# Side-chain edits in a minibinder against a Nitrososphaerota metallopeptidase family protein

The target was a metallopeptidase family protein from Nitrososphaerota, or possibly one domain of it.

Target sequence: MEHVKGDFRRRLEEAESFGEIFRVVKSAVQEVLNTRRAGLELILADLPSGIGAMHQPGSNAIVMNRRYLQMLLRSSKTRVEINSHVFFILLHEYLHSLGFLDEDETKILSLRVIKETLGEDHPAYRIAVKDVSELRSLLEKEQDLGSDEDVEIVKDFDTDNTQYIA

Starting binder sequence: SAKRAILRSLLYFIIRRFKEYFGDDDDLFDKFEDELDEIEEYLEENFGGDDGSEEDRELYEGIMRFIARIRRARRRRRRRR

The predicted pose of the binder on its target:
Amino acid sequence: MEHVKGDFRRRLEEAESFGEIFRVVKSAVQEVLNTRRAGLELILADLPSGIGAMHQPGSNAIVMNRRYLQMLLRSSKTRVEINSHVFFILLHEYLHSLGFLDEDETKILSLRVIKETLGEDHPAYRIAVKDVSELRSLLEKEQDLGSDEDVEIVKDFDTDNTQYIA
Amino acid sequence: SAKRAILRSLLYFIIRRFKEYFGDDDDLFDKFEDELDEIEEYLEENFGGDDGSEEDRELYEGIMRFIARIRRARRRRRRRR
Repeated sequence: MEHVKGDFRRRLEEAESFGEIFRVVKSAVQEVLNTRRAGLELILADLPSGIGAMHQPGSNAIVMNRRYLQMLLRSSKTRVEINSHVFFILLHEYLHSLGFLDEDETKILSLRVIKETLGEDHPAYRIAVKDVSELRSLLEKEQDLGSDEDVEIVKDFDTDNTQYIA
Repeated sequence: SAKRAILRSLLYFIIRRFKEYFGDDDDLFDKFEDELDEIEEYLEENFGGDDGSEEDRELYEGIMRFIARIRRARRRRRRRR
């Protein structure tokens, strides 16, 4: 149990890309809920303040608010804290992609996954308890976030096809 | 396309928020209406032009009509309360 948490905590802290964070998300869900999927893509776009991320169940895309990421990167937060925010957002949408559609149930599952793999004392747990909706007022106060750039498709996001044989 | 994925995901987001807040107290629904204002502005700025595909335009217009229906339903409910 404690060795499992130590492994997940290190992997999340050391992650340097969305793909690396997402692999931690997928491994955590597999550990706790014994389920997984592949074939997801991540799209970054400048979305309204009330949206951290979104996903249409049955589709292959998670859309993340680039303004939220910019706010995190401008903050004085540590790498662990930044990665924990991204972890929680991806976890929530990943659970939706697995067919957990009810928001209250998905929040309960997110908290369980985080508790069992990272611990209740981990920043990801506090973030999950507060939910993305509390971040809306912070984004509204940060009026200069966003860019003129088009949407971005994140490369190598869900690329764990290790069974590809030519 | 990425733009179509955004439109579809946003529609699902709006439907989910509406289901969560419809019938709740007026303060929570007022916050949802503030969200809708921002979403409408985003949609107009990013999808309101004529340069999208027919499918993208139809989806955009469908979302805008759905938002209008939400606002009408709220006005009727507020008058009765």

All structures and effects on binding described here were inferred by computation, not measured.

## Y12M, E38L and I39M

Together, Y12M, E38L and I39M were expected to hurt binding greatly. In the starting binder, Y12 on helix 1 lay against target Q56 and P57. On helix 2, E38 hydrogen-bonded to the backbone of target S49, and I39 rested on target P48 and I51. The mutant could not be placed reliably, so its contacts offered no explanation. The starting design remained the template, the best design so far and the basis for further edits.

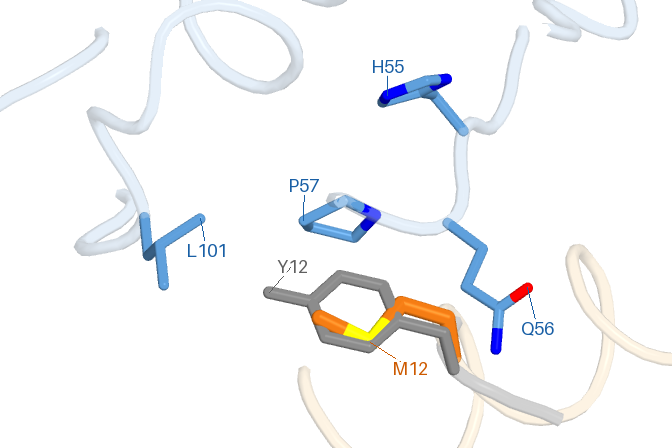
Y12M, overlaid on the earlier design's pose, with the old side chain gray, the new one orange and target H55, Q56, P57 and L101 blue. Here and below, any dashes link polar atoms that lie close in one sampled model; the discussion ignores those that don't recur across predictions.

## I6V

I6V was expected to make little difference. Valine, one carbon smaller, kept contact with target V63 and V151 but no longer reached I43, and binder I39 lost its contact with target P48. The site apparently tolerated a smaller branched side chain, but the template kept I6.

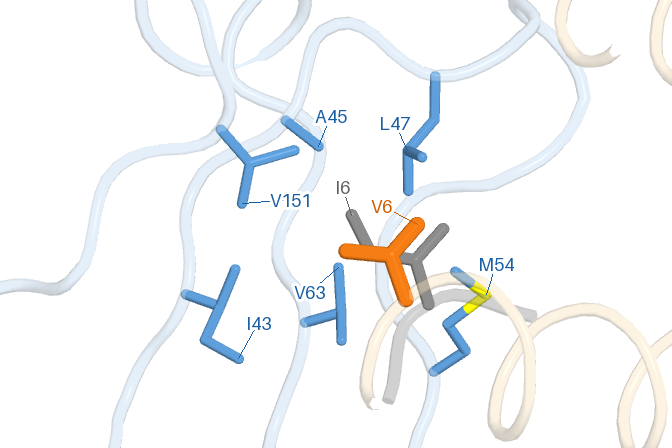
I6V among target I43, M54, V63 and V151.

## E35D and Y42W

The pair E35D and Y42W was expected to help. Like the tyrosine before it, W42 lay against target L47 and P48, and it added a hydrogen bond to the backbone of target D46. D35 preserved the salt bridge to target R136, although it sat near the like charge of target E140. Binder E38 gained packing against target S49, while binder A2 lost target I153. The new hydrogen bond was a plausible benefit, but neither edit was tested alone. Both entered the template.

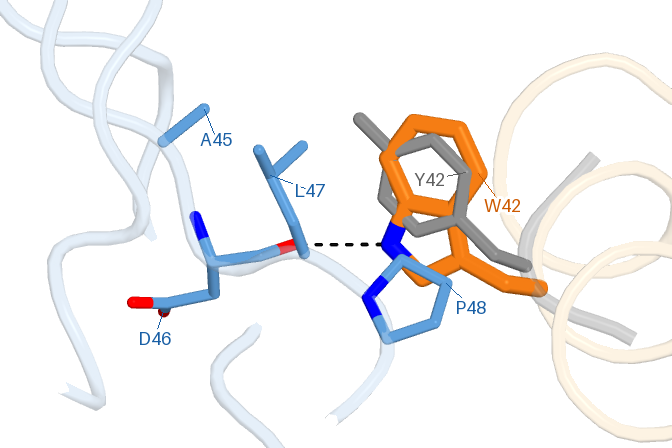
Y42W beside target A45, D46, L47 and P48.

## F13W

On its own, F13W was expected to help, and it was carried forward. Both rings contacted target I51 and M54, so the larger indole may have covered the same hydrophobic patch more fully. A salt bridge also appeared between binder R17 and target E103.

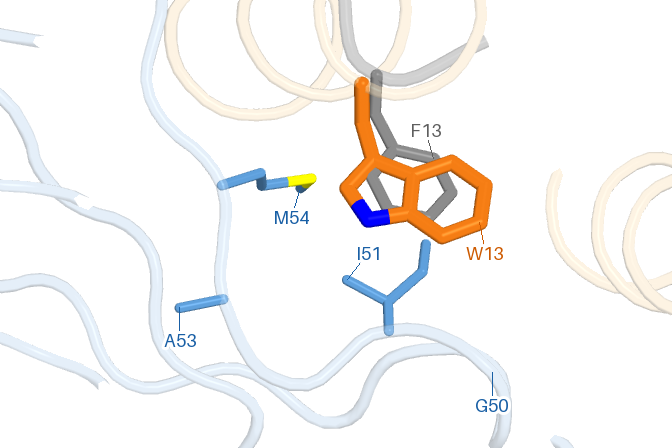
F13W with target G50, I51, A53 and M54.

## A2V and K31E

No appreciable change was expected from A2V with K31E. V2 settled against target I43 and V151, which alanine had only grazed, and E31 formed a salt bridge with target R136, which lysine had scarcely reached. Binder R16, however, stopped packing against target E103. The added contacts brought no net predicted gain, and neither edit was kept.

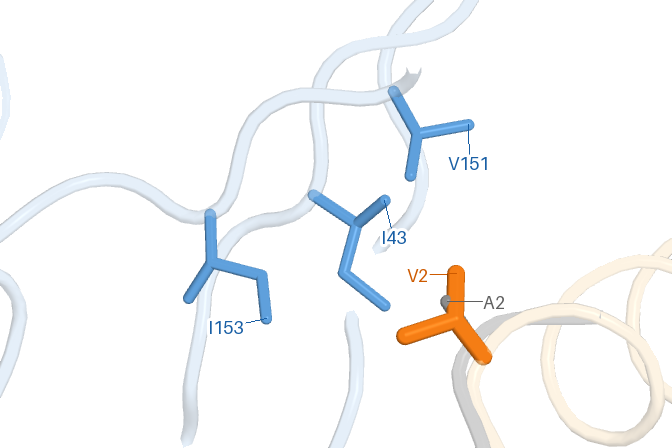
A2V near target I43, V151 and I153.

## E41R

The charge reversal E41R was expected neither to help nor to hurt. Neither side chain at this helix 2 position made a lasting contact with the target, which probably explained the indifference. E41 stayed.

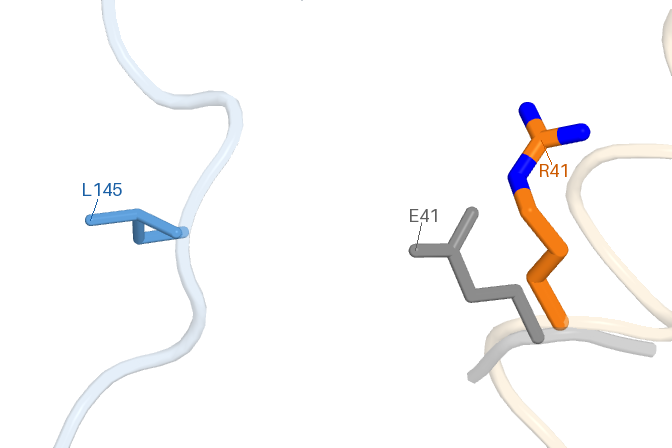
E41R with target L145.

## A2Q, R16K and E45Q

Combining A2Q, R16K and E45Q was expected to hurt, so the template stood. Binder R16 had hydrogen-bonded to the backbone of target H55, leaned on H96 and paired with E103. Lysine retained only the E103 contacts, suggesting that positive charge could not replace arginine's broad, hydrogen-bonding guanidinium group. Binder S9 also lost its hydrogen bond to target Q56, and binder R17 its salt bridge. Q2 reached target I43, V151 and I153, while binder position 45 stayed out of contact. R16K was the likeliest cause, though it was not isolated.

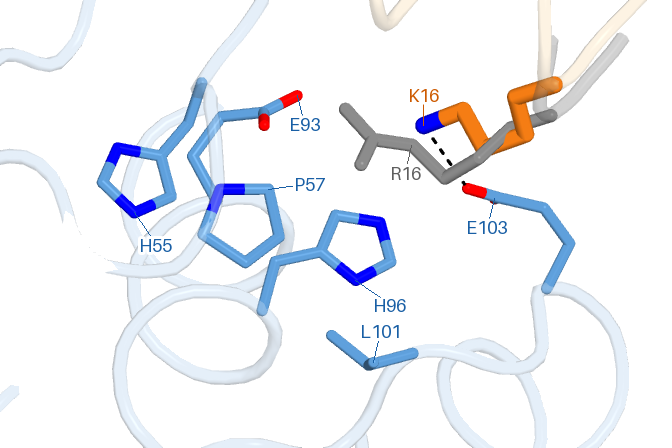
R16K among target H55, H96, L101 and E103.

## S9L and E20N

S9L and E20N were jointly expected to hurt severely. The small S9 had fitted against target M54 and H55 while hydrogen-bonding to the Q56 backbone. Leucine extended the packing to target Q56 and V63 but lost that bond. Its bulk may have displaced its neighbours, since binder I6, R8 and E38 each lost a contact. N20 still touched target E103 but gave up the salt bridge from E20 to target K107. Both edits were discarded.

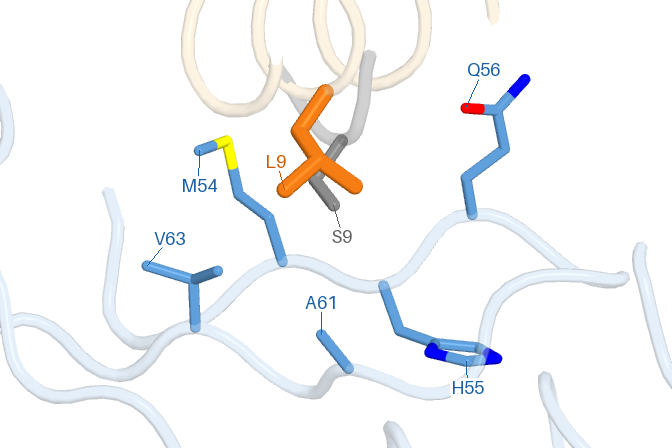
S9L beside target M54, H55, Q56, A61 and V63.

## Y12W

The expected effect of Y12W was neutral. Tryptophan lay against target Q56 and P57 just as tyrosine had, so either aromatic ring seemed adequate for this loop. The template was unchanged.

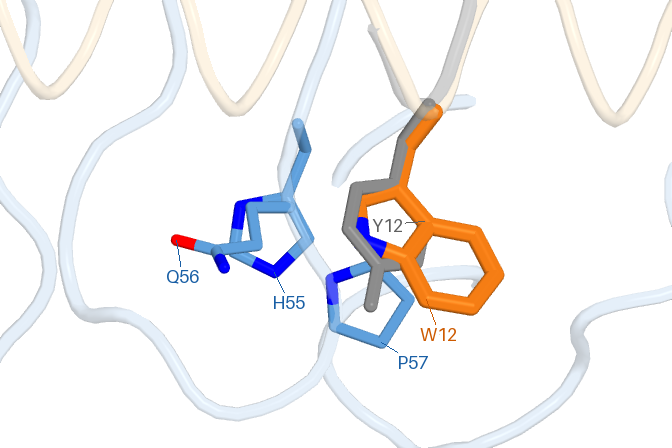
Y12W with target H55, Q56 and P57.

## R8A, E20P and E38H

R8A, E20P and E38H were expected to hurt as a set, and none was retained. A8 only brushed target Q56, where arginine had packed. P20 lost the contacts with target E103 and K107, and proline may also have strained helix 1. E38 had packed against target P48 and S49, hydrogen-bonded to the S49 backbone and side chain, and formed a salt bridge with target R67. Histidine reproduced none of this network. Any of these losses could have contributed.

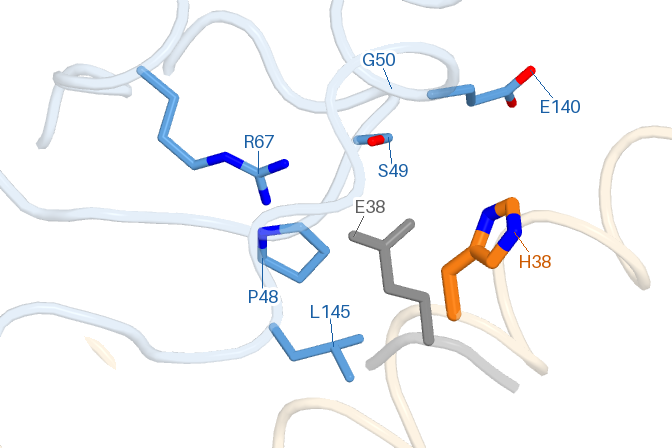
E38H near target P48, S49, R67 and E140.

## L10V, E38F and E41I

The edits L10V, E38F and E41I were expected to hurt greatly, leaving the template as it was. No dependable bound arrangement emerged for this mutant. L10 had rested on target M54, whereas E41 had no stable partner. Phenylalanine could not have supplied the polar bonds from E38 to target S49 and R67, but its share of the damage remained unknown.

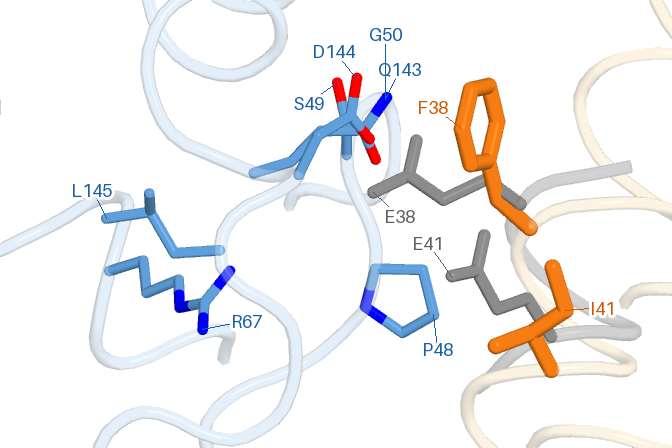
E38F and E41I with target P48, S49, R67 and L145.

## L10H

L10H alone was expected to hurt badly and was not kept. Leucine had contacted target M54, but the histidine mutant could not be positioned with confidence. A polar ring was probably a poor match for the hydrophobic surface around target L47, I51 and M54.

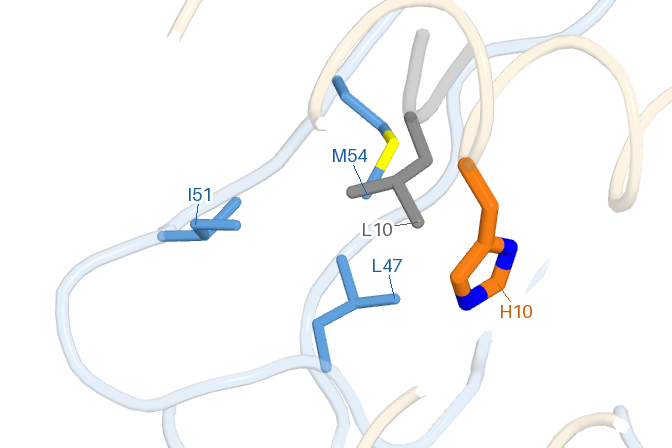
L10H with target L47, I51 and M54.

## R16A, E20Y and E38L

In combination, R16A, E20Y and E38L were expected to hurt. A16 lost arginine's hold on target H55 and H96 and hardly reached E103, while L38 lost the bonds to target S49 and R67. Y20 exchanged the salt bridge to target K107 for packing and a hydrogen bond with target D104. That exchange apparently could not offset the removal of two polar networks, and the template stood.

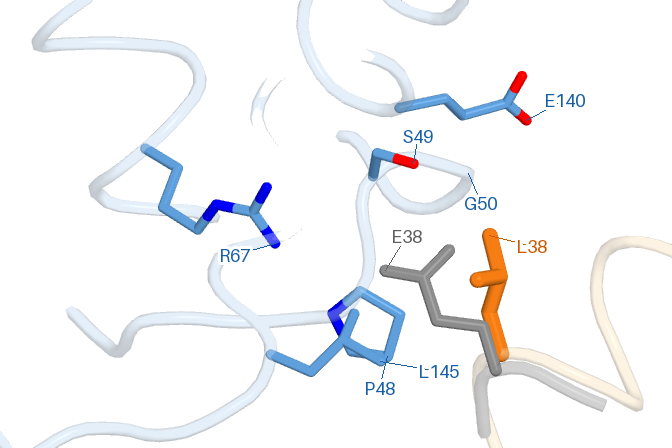
E38L near target P48, S49, R67 and E140.

## A2V, A5I and Y12W

A2V, A5I and Y12W together were expected to help, and this mutant became the template. Where two alanines had only skimmed the surface, V2 now met target V151 and I5 met target I43. W12 kept the contacts with target Q56 and P57, although binder S9 lost its hydrogen bond to the Q56 backbone. Y12W alone and A2V with K31E had been neutral, which pointed toward A5I, but the gain may have required the combination.

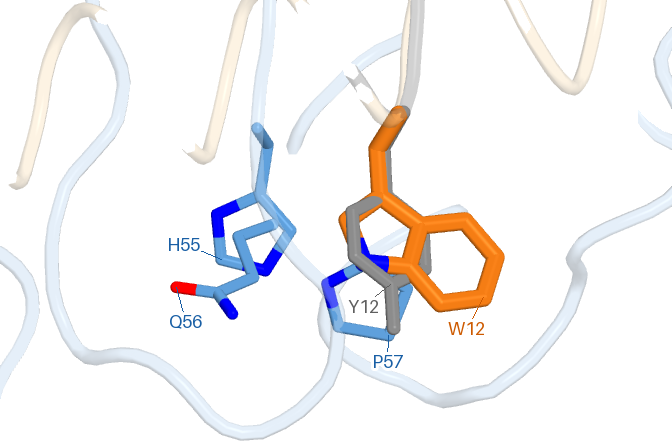
Y12W beside target H55, Q56 and P57.

## I6A and E20R

Pairing I6A with E20R was expected to hurt. A6 lost isoleucine's contact with target V63 and only grazed M54. R20 replaced the salt bridge to target K107 with one to D104, removing the like-charge approach to target E103 and D104. Because valine at binder position 6 had kept the V63 contact and been tolerated, lost packing was a reasonable but unproven explanation. Neither edit was adopted.

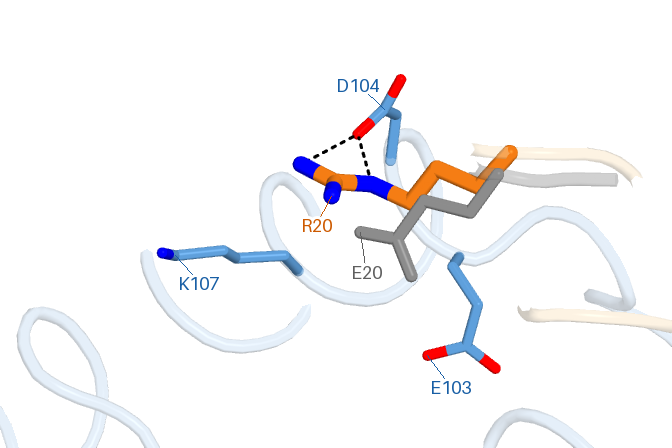
E20R facing target E103, D104 and K107.

## E20Y, K31E and R80A

Binding was expected to stay about the same with E20Y, K31E and R80A. Y20 lay against target E103 and D104, shedding both the charge repulsion and the salt bridge to target K107, changes that may have cancelled. E31 paired with target R136 where lysine had made no lasting contact, and position 80 on binder helix 3 engaged the target in neither form. The template was retained.

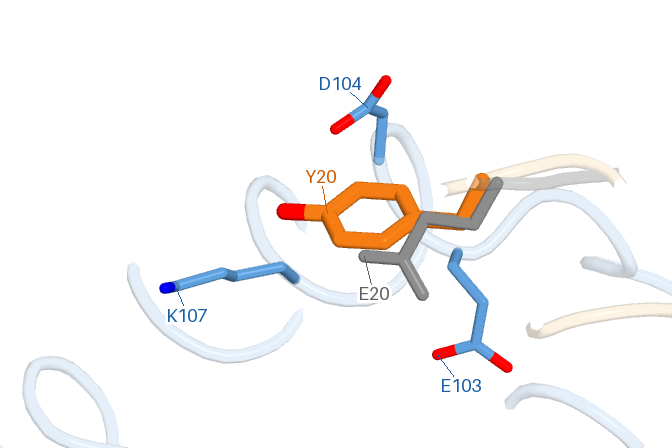
E20Y facing target E103, D104 and K107.

## The design with A2V, A5I, Y12W, F13W, E35D and Y42W

The best design carried these six edits. It was predicted to bind far better than the starting design, and its interface was modelled with confidence.

Final binder sequence: SVKRIILRSLLWWIIRRFKEYFGDDDDLFDKFEDDLDEIEEWLEENFGGDDGSEEDRELYEGIMRFIARIRRARRRRRRRR

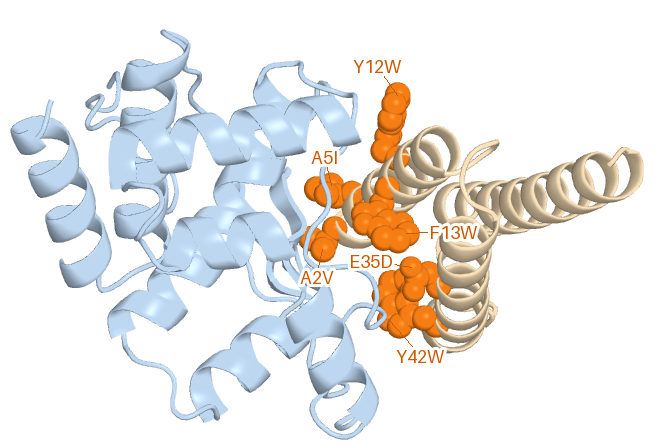
The whole final complex, with the target pale blue, the binder pale orange and side chains that differ from the start as orange spheres.

The predictions favored a hydrophobic face on binder helix 1. Branched V2, I5 and I6 met target V151, I43 and V63, respectively. L10 and the large ring of W13 covered target M54, and either tyrosine or tryptophan at binder position 12 suited target Q56 and P57. On helix 2, I39 and W42 covered target L47, P48 and I51.

The favored polar residues were a small S9 beside target M54 and H55, R16 reaching target H55, H96 and E103, an acid at position 35 for target R136, and E38 for target S49 and R67. Binder positions 31, 41 and 80 appeared tolerant.

Histidine at binder position 10 was the clearest thing to avoid. The predictions also disfavored every mutant that replaced R16 or E38, enlarged S9 or cut I6 back to alanine, although those edits were only ever tested alongside others.